Designing a minibinder against a DUF4219 domain-containing protein

The target is a DUF4219 domain-containing protein from Liliopsida, the monocots, and the sequence used may be one domain of it.

Target sequence: MSGGKGDGAEVSGVKEGATVIQRIVREVGGGTAFPLLTKTNYSDWALLMRVKLKARGLWDAVDKGGADPQEDMMALDALVSAVPPEMVATVADKRSAKEAWDAIATMRVGDDRVKKAAAQQLRSQFDRAMFVEGESVEDFALRLNGMVTTLATLGEKVEEHTVVEKILRCVPPRLKQITLAISTLLDVQSLTVANLMGRLKTAEDAFEEPPSLLQ

Starting minibinder, 69 residues: SLSPETIEEIRRAAERALAELADILRAAIREVEENGGDDDEINELILIYYRFDRGMSYFLARLEAENAQ

This is the structural model for those sequences.
């Protein structure tokens, strides 16, 4: 029983495709093609581009200039391939890969400063954050974690013990004694936010108000 | 009514007792952690310290309020 029609080239391609896929995966896996520049990744993009251009013998054309015309064109092509569509015309219009590189740096140094300024503002907001009236421990922790997640996307990592210490410092009066007990008995540096939230929520639910001495 | 001297003596004794209790409870918590780290057991140990501290604080504050009369 012979097979279906129209499969000859595709059957050959499938077997060659497995070999080609393995070759392509190795080339891409051993070094992704050029990274794509965004408004927020210039520092990381530039570092990786330098490595990739060095691996191809093209970094001197970008860094120092004065390369032979073929090397310069190859470096410029790499840069054009690594920028977003709105920058392609500007980058391709430069007389050399060095000029293209310098133009990219000029256009993106300001964006890096904006990212750093946004991180600084959000970190200040984190430092000033306080429990809002009626806010549960869980809701406060979620609000802080939202800031931490956003700070991470801006390149600033907030350590988990910093968040734990923030929560312990900020709890309302009804939870001050339980946070004292936690701080006295546990190593705060090794405490997770999830663990702390569980302990405080148990205290909130079971011992919401100690007897008042003002009564 | 108790003299301010007596109230202060009770306060110092309670503080010493809390310090000793904290040492014992830290050791107990480490033991629970070594034996599988049951969070409910750890919470009960924390609550022992909390309840003792709260009880002594409440008692001492009441005595001080009565003596301010």

The site comprises helical stretches of the target at Gln177 to Leu185 and Arg199 to Phe207, together with Leu186 and a loop around Pro210. Throughout, residues numbered above 69 are the target's and the rest are the binder's.

At the start, Leu25, Arg26 and Ile29 of binder helix 1 gather around the target's Leu185. On helix 2, Asp39 and Asn43 engage Arg199, while Ile46, Tyr49 and Tyr50 cover mostly nonpolar surface. All structures and binding effects here are computed, not measured. Each step makes one or more replacements in the parent sequence, the best design up to that point.

Step 1. What does G55Y, in helix 2, do to the modelled interaction? Result: It gets stronger. Gly55 has no stable contact, whereas tyrosine rests against the target's Pro211. Aromatic rings pair well with proline, which may explain the gain even though Tyr50 loses touch with Phe207. G55Y enters the parent sequence.

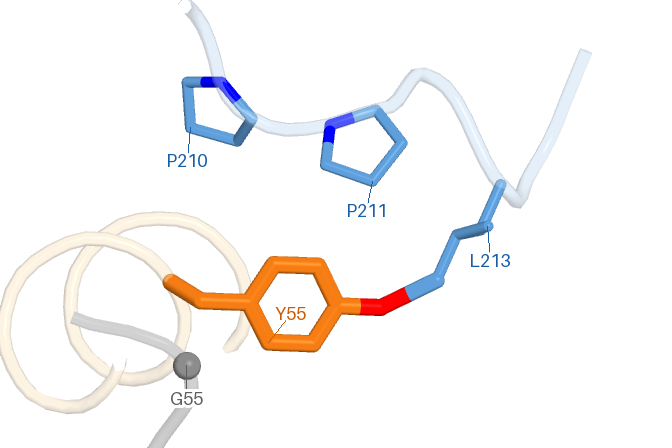
G55Y, with the old residue in gray, the new side chain in orange and the target's Pro210, Pro211 and Leu213 in blue. Throughout, dashed lines are the polar contacts of just the one model drawn; the text counts only contacts that most of the models share.

Step 2. How does L47F, in helix 2, fare? Result: It is expected to hurt and is dropped. Leu47 only grazes the target's Ile178 and Ala206, while phenylalanine presses against Ile178, Thr202 and Ala203. The added contact does not explain the loss, though the ring may be too bulky here.

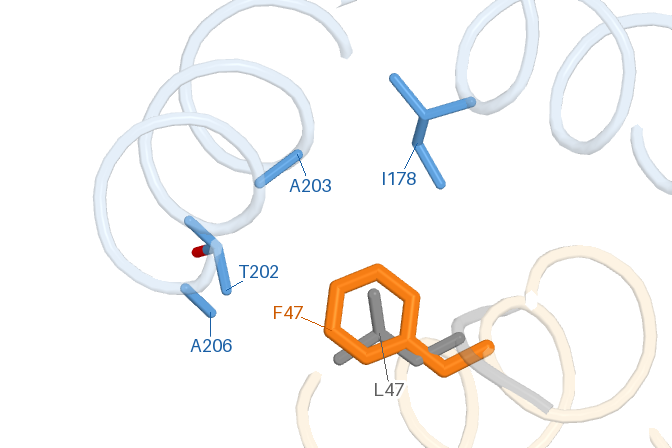
L47F beside target residues Ile178, Thr202, Ala203 and Ala206.

Step 3. What follows from R26I/Y50L, one replacement in each helix? Result: A predicted loss, so the parent sequence stands. Ile26 still meets the target's Leu185 but cannot make arginine's hydrogen bond to the Thr184 backbone, and Leu25 slips off Leu185. Leu50 keeps Gln177 and Ile178 and adds Ala181 and Phe207. The missing hydrogen bond is a plausible cause, but the two effects cannot be separated.

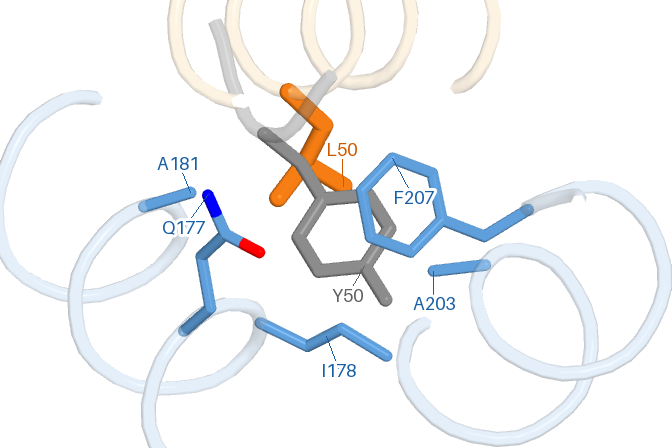
Y50L with target residues Gln177, Ile178, Ala181 and Phe207.

Step 4. Is N43D/R62E, in helix 2, expected to help or hurt? Result: It is expected to help, and both replacements are kept. Asp43 turns a hydrogen bond with the target's Arg199 into a salt bridge and adds a hydrogen bond to Thr202. Where Arg62 merely brushes Leu214, Glu62 lies against Ser212 and Leu214 and hydrogen-bonds to Ser212 and the Leu213 backbone. Both carboxylates find suitable partners, so either could be responsible.

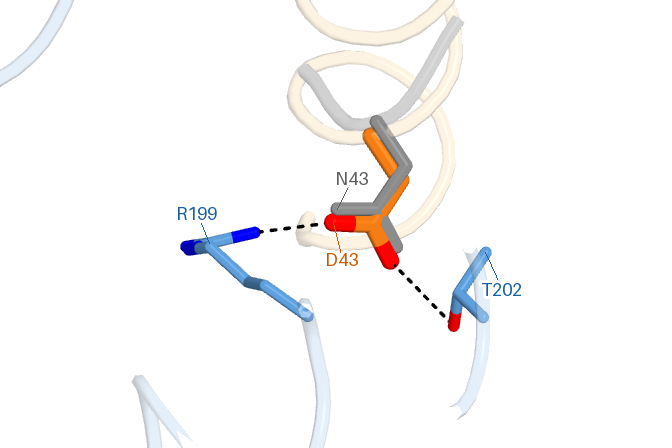
N43D with the target's Arg199 and Thr202.

Step 5. How does the calculation treat R26L/D39N/F59M/L63I, spanning both helices? Result: The set is strongly disfavored and discarded. Leu26 gives up the hydrogen bond to the target's Thr184, and neutral Asn39 reduces the Arg199 salt bridge to a hydrogen bond. Met59 and Ile63 lose touch with Leu213 and Leu214, respectively. The weakened polar links probably contribute, although no replacement is isolated.

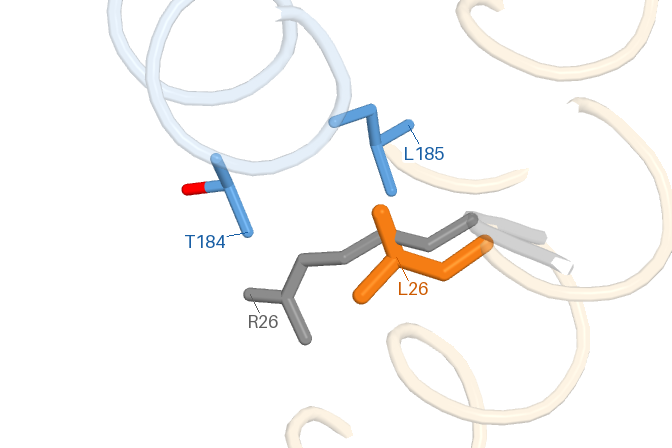
R26L near target residues Thr184 and Leu185.

Step 6. What is the effect of L25Y, in helix 1? Result: A large predicted loss, and Leu25 stays. Either side chain sits against the target's Leu185, while elsewhere Leu47 parts from Ala206. The larger ring might shift how this parent sequence sits, but the contacts do not account for so big a drop.

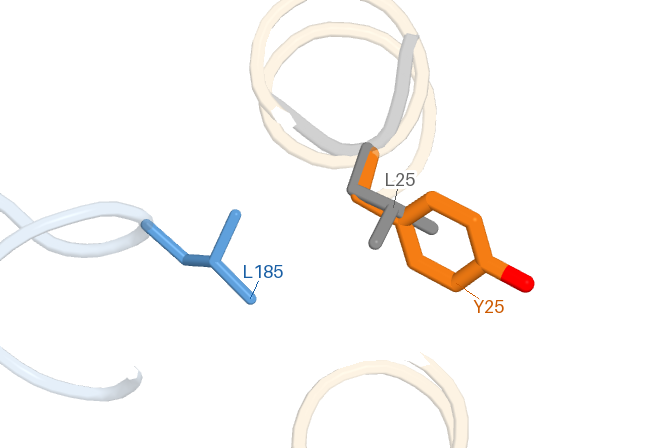
L25Y next to the target's Leu185.

Step 7. Which way does Y55D, in helix 2, move the modelled interaction? Result: It gets weaker, so Tyr55 remains. In this parent sequence the tyrosine leans on the target's Pro210. Aspartate hardly reaches Pro210 or Pro211, and Arg54 loses Phe207. As in step 1, a ring seems to suit these prolines better than a small residue.

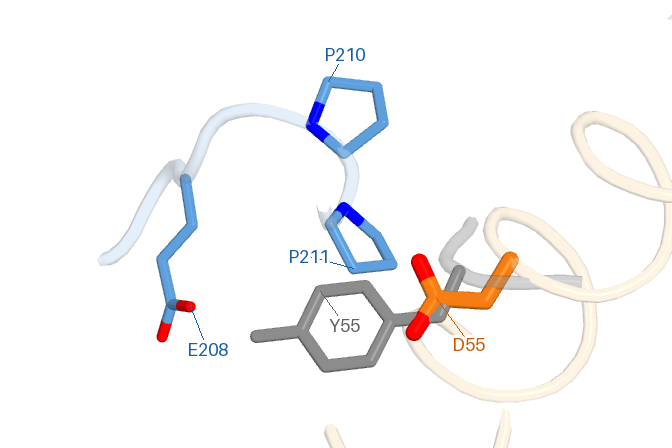
Y55D with target residues Glu208, Pro210 and Pro211.

Step 8. What happens with Y50E/D53K, in helix 2? Result: The pair is expected to hurt badly and is set aside. Glu50 retains tyrosine's contacts with the target's Gln177 and Ile178, Lys53 stays as marginal as Asp53, and Tyr55 leaves Pro210. Placing a charge against nonpolar Ile178 is probably costly, though the lysine may share the blame.

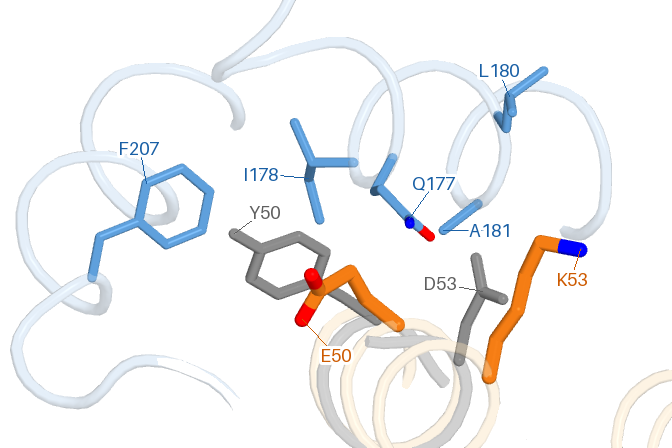
Y50E/D53K among target residues Gln177, Ile178, Leu180, Ala181 and Phe207.

Step 9. How does E62W, late in helix 2, compare with the parent sequence? Result: The calculation disfavors it, and Glu62 is retained. Tryptophan finds no lasting contact, forfeiting glutamate's hydrogen bonds and packing along the target's Ser212 to Leu214. Tyr55 also loses Pro210. This stretch appears to prefer a carboxylate to a large ring.

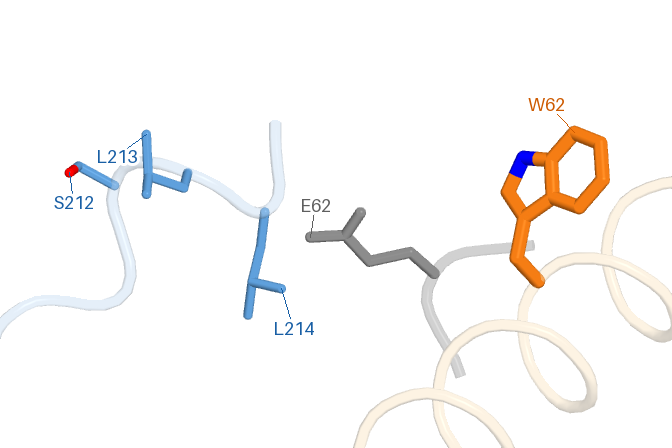
E62W alongside the target's Ser212, Leu213 and Leu214.

Step 10. What does the calculation make of D53I, in helix 2? Result: It predicts essentially no change, and the parent sequence keeps Asp53. Aspartate only skims the target's Gln177 and Leu180, while isoleucine settles against both and Ala181. Arg54 loses its contact with Gln177, which may offset the added packing.

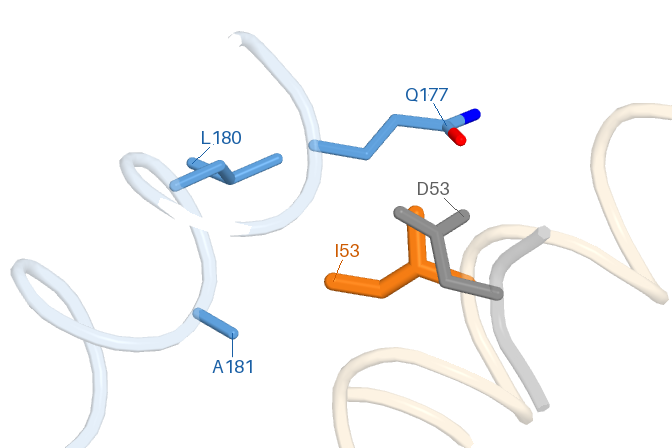
D53I with target residues Gln177, Leu180 and Ala181.

Step 11. What comes of D43E/Y49S/Y50F/F59H, all in helix 2? Result: The modelled interaction gets much weaker, and none is kept. Glu43 preserves the salt bridge to the target's Arg199 but loses Thr202. Ser49 surrenders most of tyrosine's coverage of Ala181, Thr184 and Leu185, and His59 loses Leu213. Phe50 touches the same residues as Tyr50. Uncovering the nonpolar patch under position 49 is one likely cost, despite new hydrogen bonds from Asp53 and Arg54.

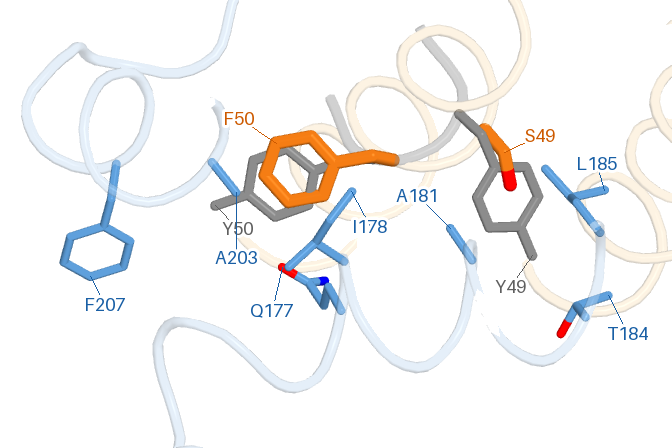
Y49S/Y50F with target residues Gln177, Ile178, Ala181, Thr184 and Leu185.

Step 12. Where does Y49L/Y50W, in helix 2, leave the design? Result: With a predicted loss, so both tyrosines stay. Leu49 still covers the target's Ala181, Thr184 and Leu185, and Trp50 extends beyond Gln177 and Ile178 to Ala203 and Phe207. Arg26 no longer rests on Leu185, but the contacts offer no clear explanation. As in step 2, a bigger ring touches more without improving the design.

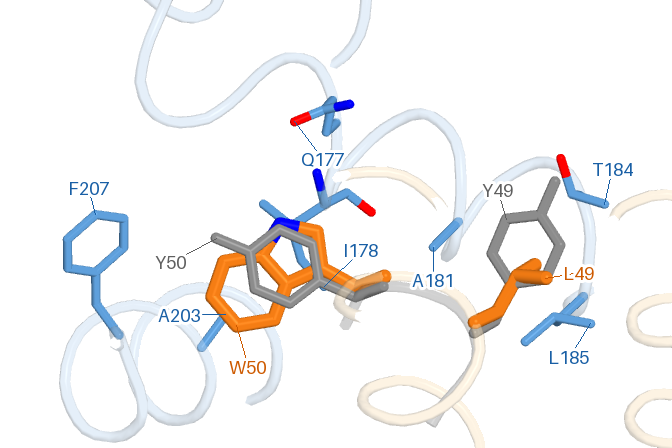
Y49L/Y50W with target residues Ile178, Ala181, Thr184, Leu185, Ala203 and Phe207.

Step 13. What is predicted for D39Y/Y58Q, in helix 2? Result: A large loss, which leaves the parent sequence unchanged. Tyr39 touches the target's Asn195 and Arg199 and hydrogen-bonds to the Arg199 backbone, but the salt bridge is gone. Gln58 loses Pro210, Asp43 loses Thr202 and Leu47 loses Ala206. Together with step 5, this suggests that the charge at position 39 matters, though neither step tests it alone.

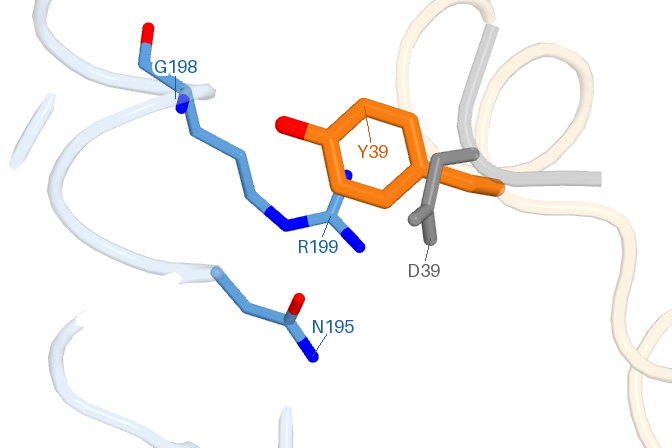
D39Y near the target's Asn195, Gly198 and Arg199.

Step 14. How does A22D/R26S/Y55W/E62N, across both helices, fare? Result: It is heavily disfavored by the calculation and goes no further. Asp22 comes closer to the target's Thr184 than alanine does, but short Ser26 loses the hydrogen bond there and most contact with Leu185. Trp55 stays on Pro210, while Asn62 touches Leu213 without glutamate's hydrogen bonds. The bonds lost at positions 26 and 62 are plausible causes.

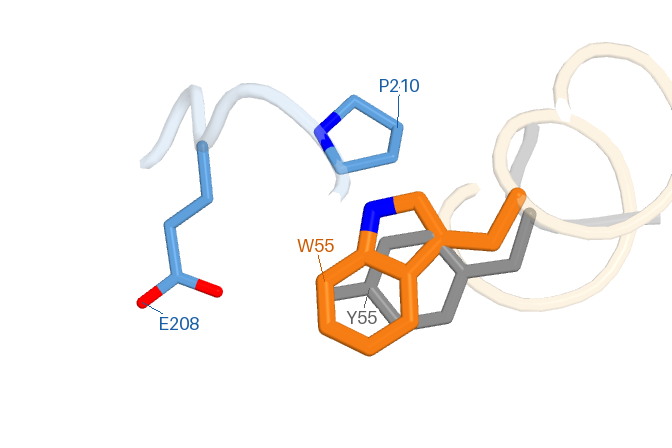
Y55W beside target residues Glu208 and Pro210.

Step 15. What effect does Y49L/M56S/F59Y/E62R have in helix 2? Result: It is expected to hurt considerably and is not adopted. Leu49 keeps tyrosine's partners, and position 56 has no stable target contact either way. Tyr59 loses the target's Leu213, Arg62 lacks the hydrogen bonds to Ser212 and Leu213, and Asp43 loses its bond to Thr202. A looser hold around Leu213 may be part of the cost.

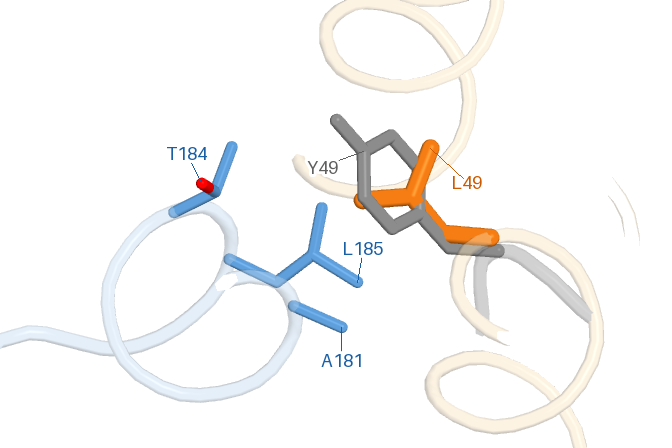
Y49L with the target's Ala181, Thr184 and Leu185.

Step 16. What follows from L25Y/Y50L/D53I/Y58H, spanning both helices? Result: A predicted gain, and all four enter the parent sequence. Tyr25 stays on the target's Leu185, Leu50 adds Ala181 and Phe207, and Ile53 fits against Gln177, Leu180 and Ala181. His58 loses Pro210, Asp43 its hydrogen bond to Thr202, and Arg54 its contact with Gln177. Leu50 and Ile53, a helical turn apart, may form a continuous nonpolar surface. Still, no single replacement can take the credit: alone, L25Y is strongly disfavored and D53I is neutral, so context appears to matter.

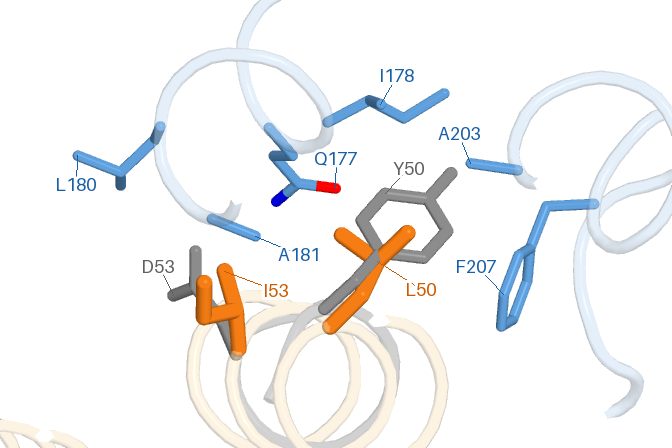
Y50L/D53I with target residues Gln177, Ile178, Leu180, Ala181 and Phe207.

The best design comes from step 16 and carries L25Y/N43D/Y50L/D53I/G55Y/Y58H/R62E. The calculation favors it over the start by a wide margin, and its interface is predicted with confidence.

Final sequence: SLSPETIEEIRRAAERALAELADIYRAAIREVEENGGDDDEIDELILIYLRFIRYMSHFLAELEAENAQ

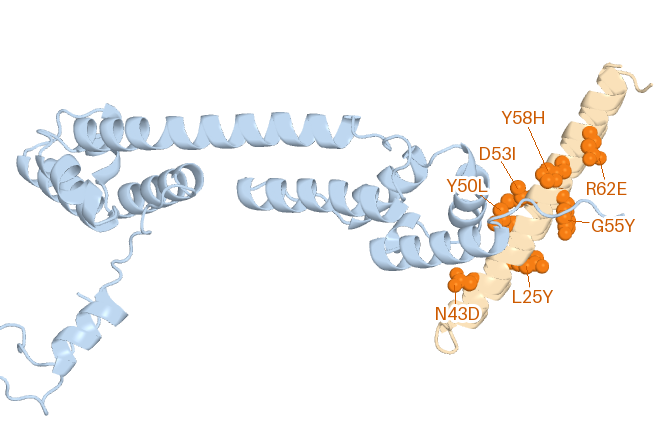
The final complex, with the target in pale blue, the binder in pale orange and side chains that differ from the start as orange spheres.

Against this target, the predictions favor a nonpolar core flanked by polar anchors. Binder Ile46, Leu47, Tyr49, Leu50 and Ile53 cover the target's surface from Gln177 to Leu186 and from Ala203 to Phe207, with Arg54 also on Phe207. Leucine is preferred to phenylalanine at 47, while Leu50 and Ile53 are favored only in the combination that includes Tyr25 and His58. Positions 25, 26 and 29 surround the target's Leu185.

The favored anchors are aspartates at 39 and 43, facing the target's Arg199, and arginine at 26, reaching the Thr184 backbone, although the evidence for them comes from combined replacements. Single replacements support tyrosine at 55 and glutamate at 62, even though neither is among the main contacts of the final model.

The predictions disfavor designs that remove these anchors, shrink Tyr49 to serine or put a charge at position 50. They also give no reason to add bulk for its own sake, since a larger ring can touch more of the target and still weaken the modelled interaction.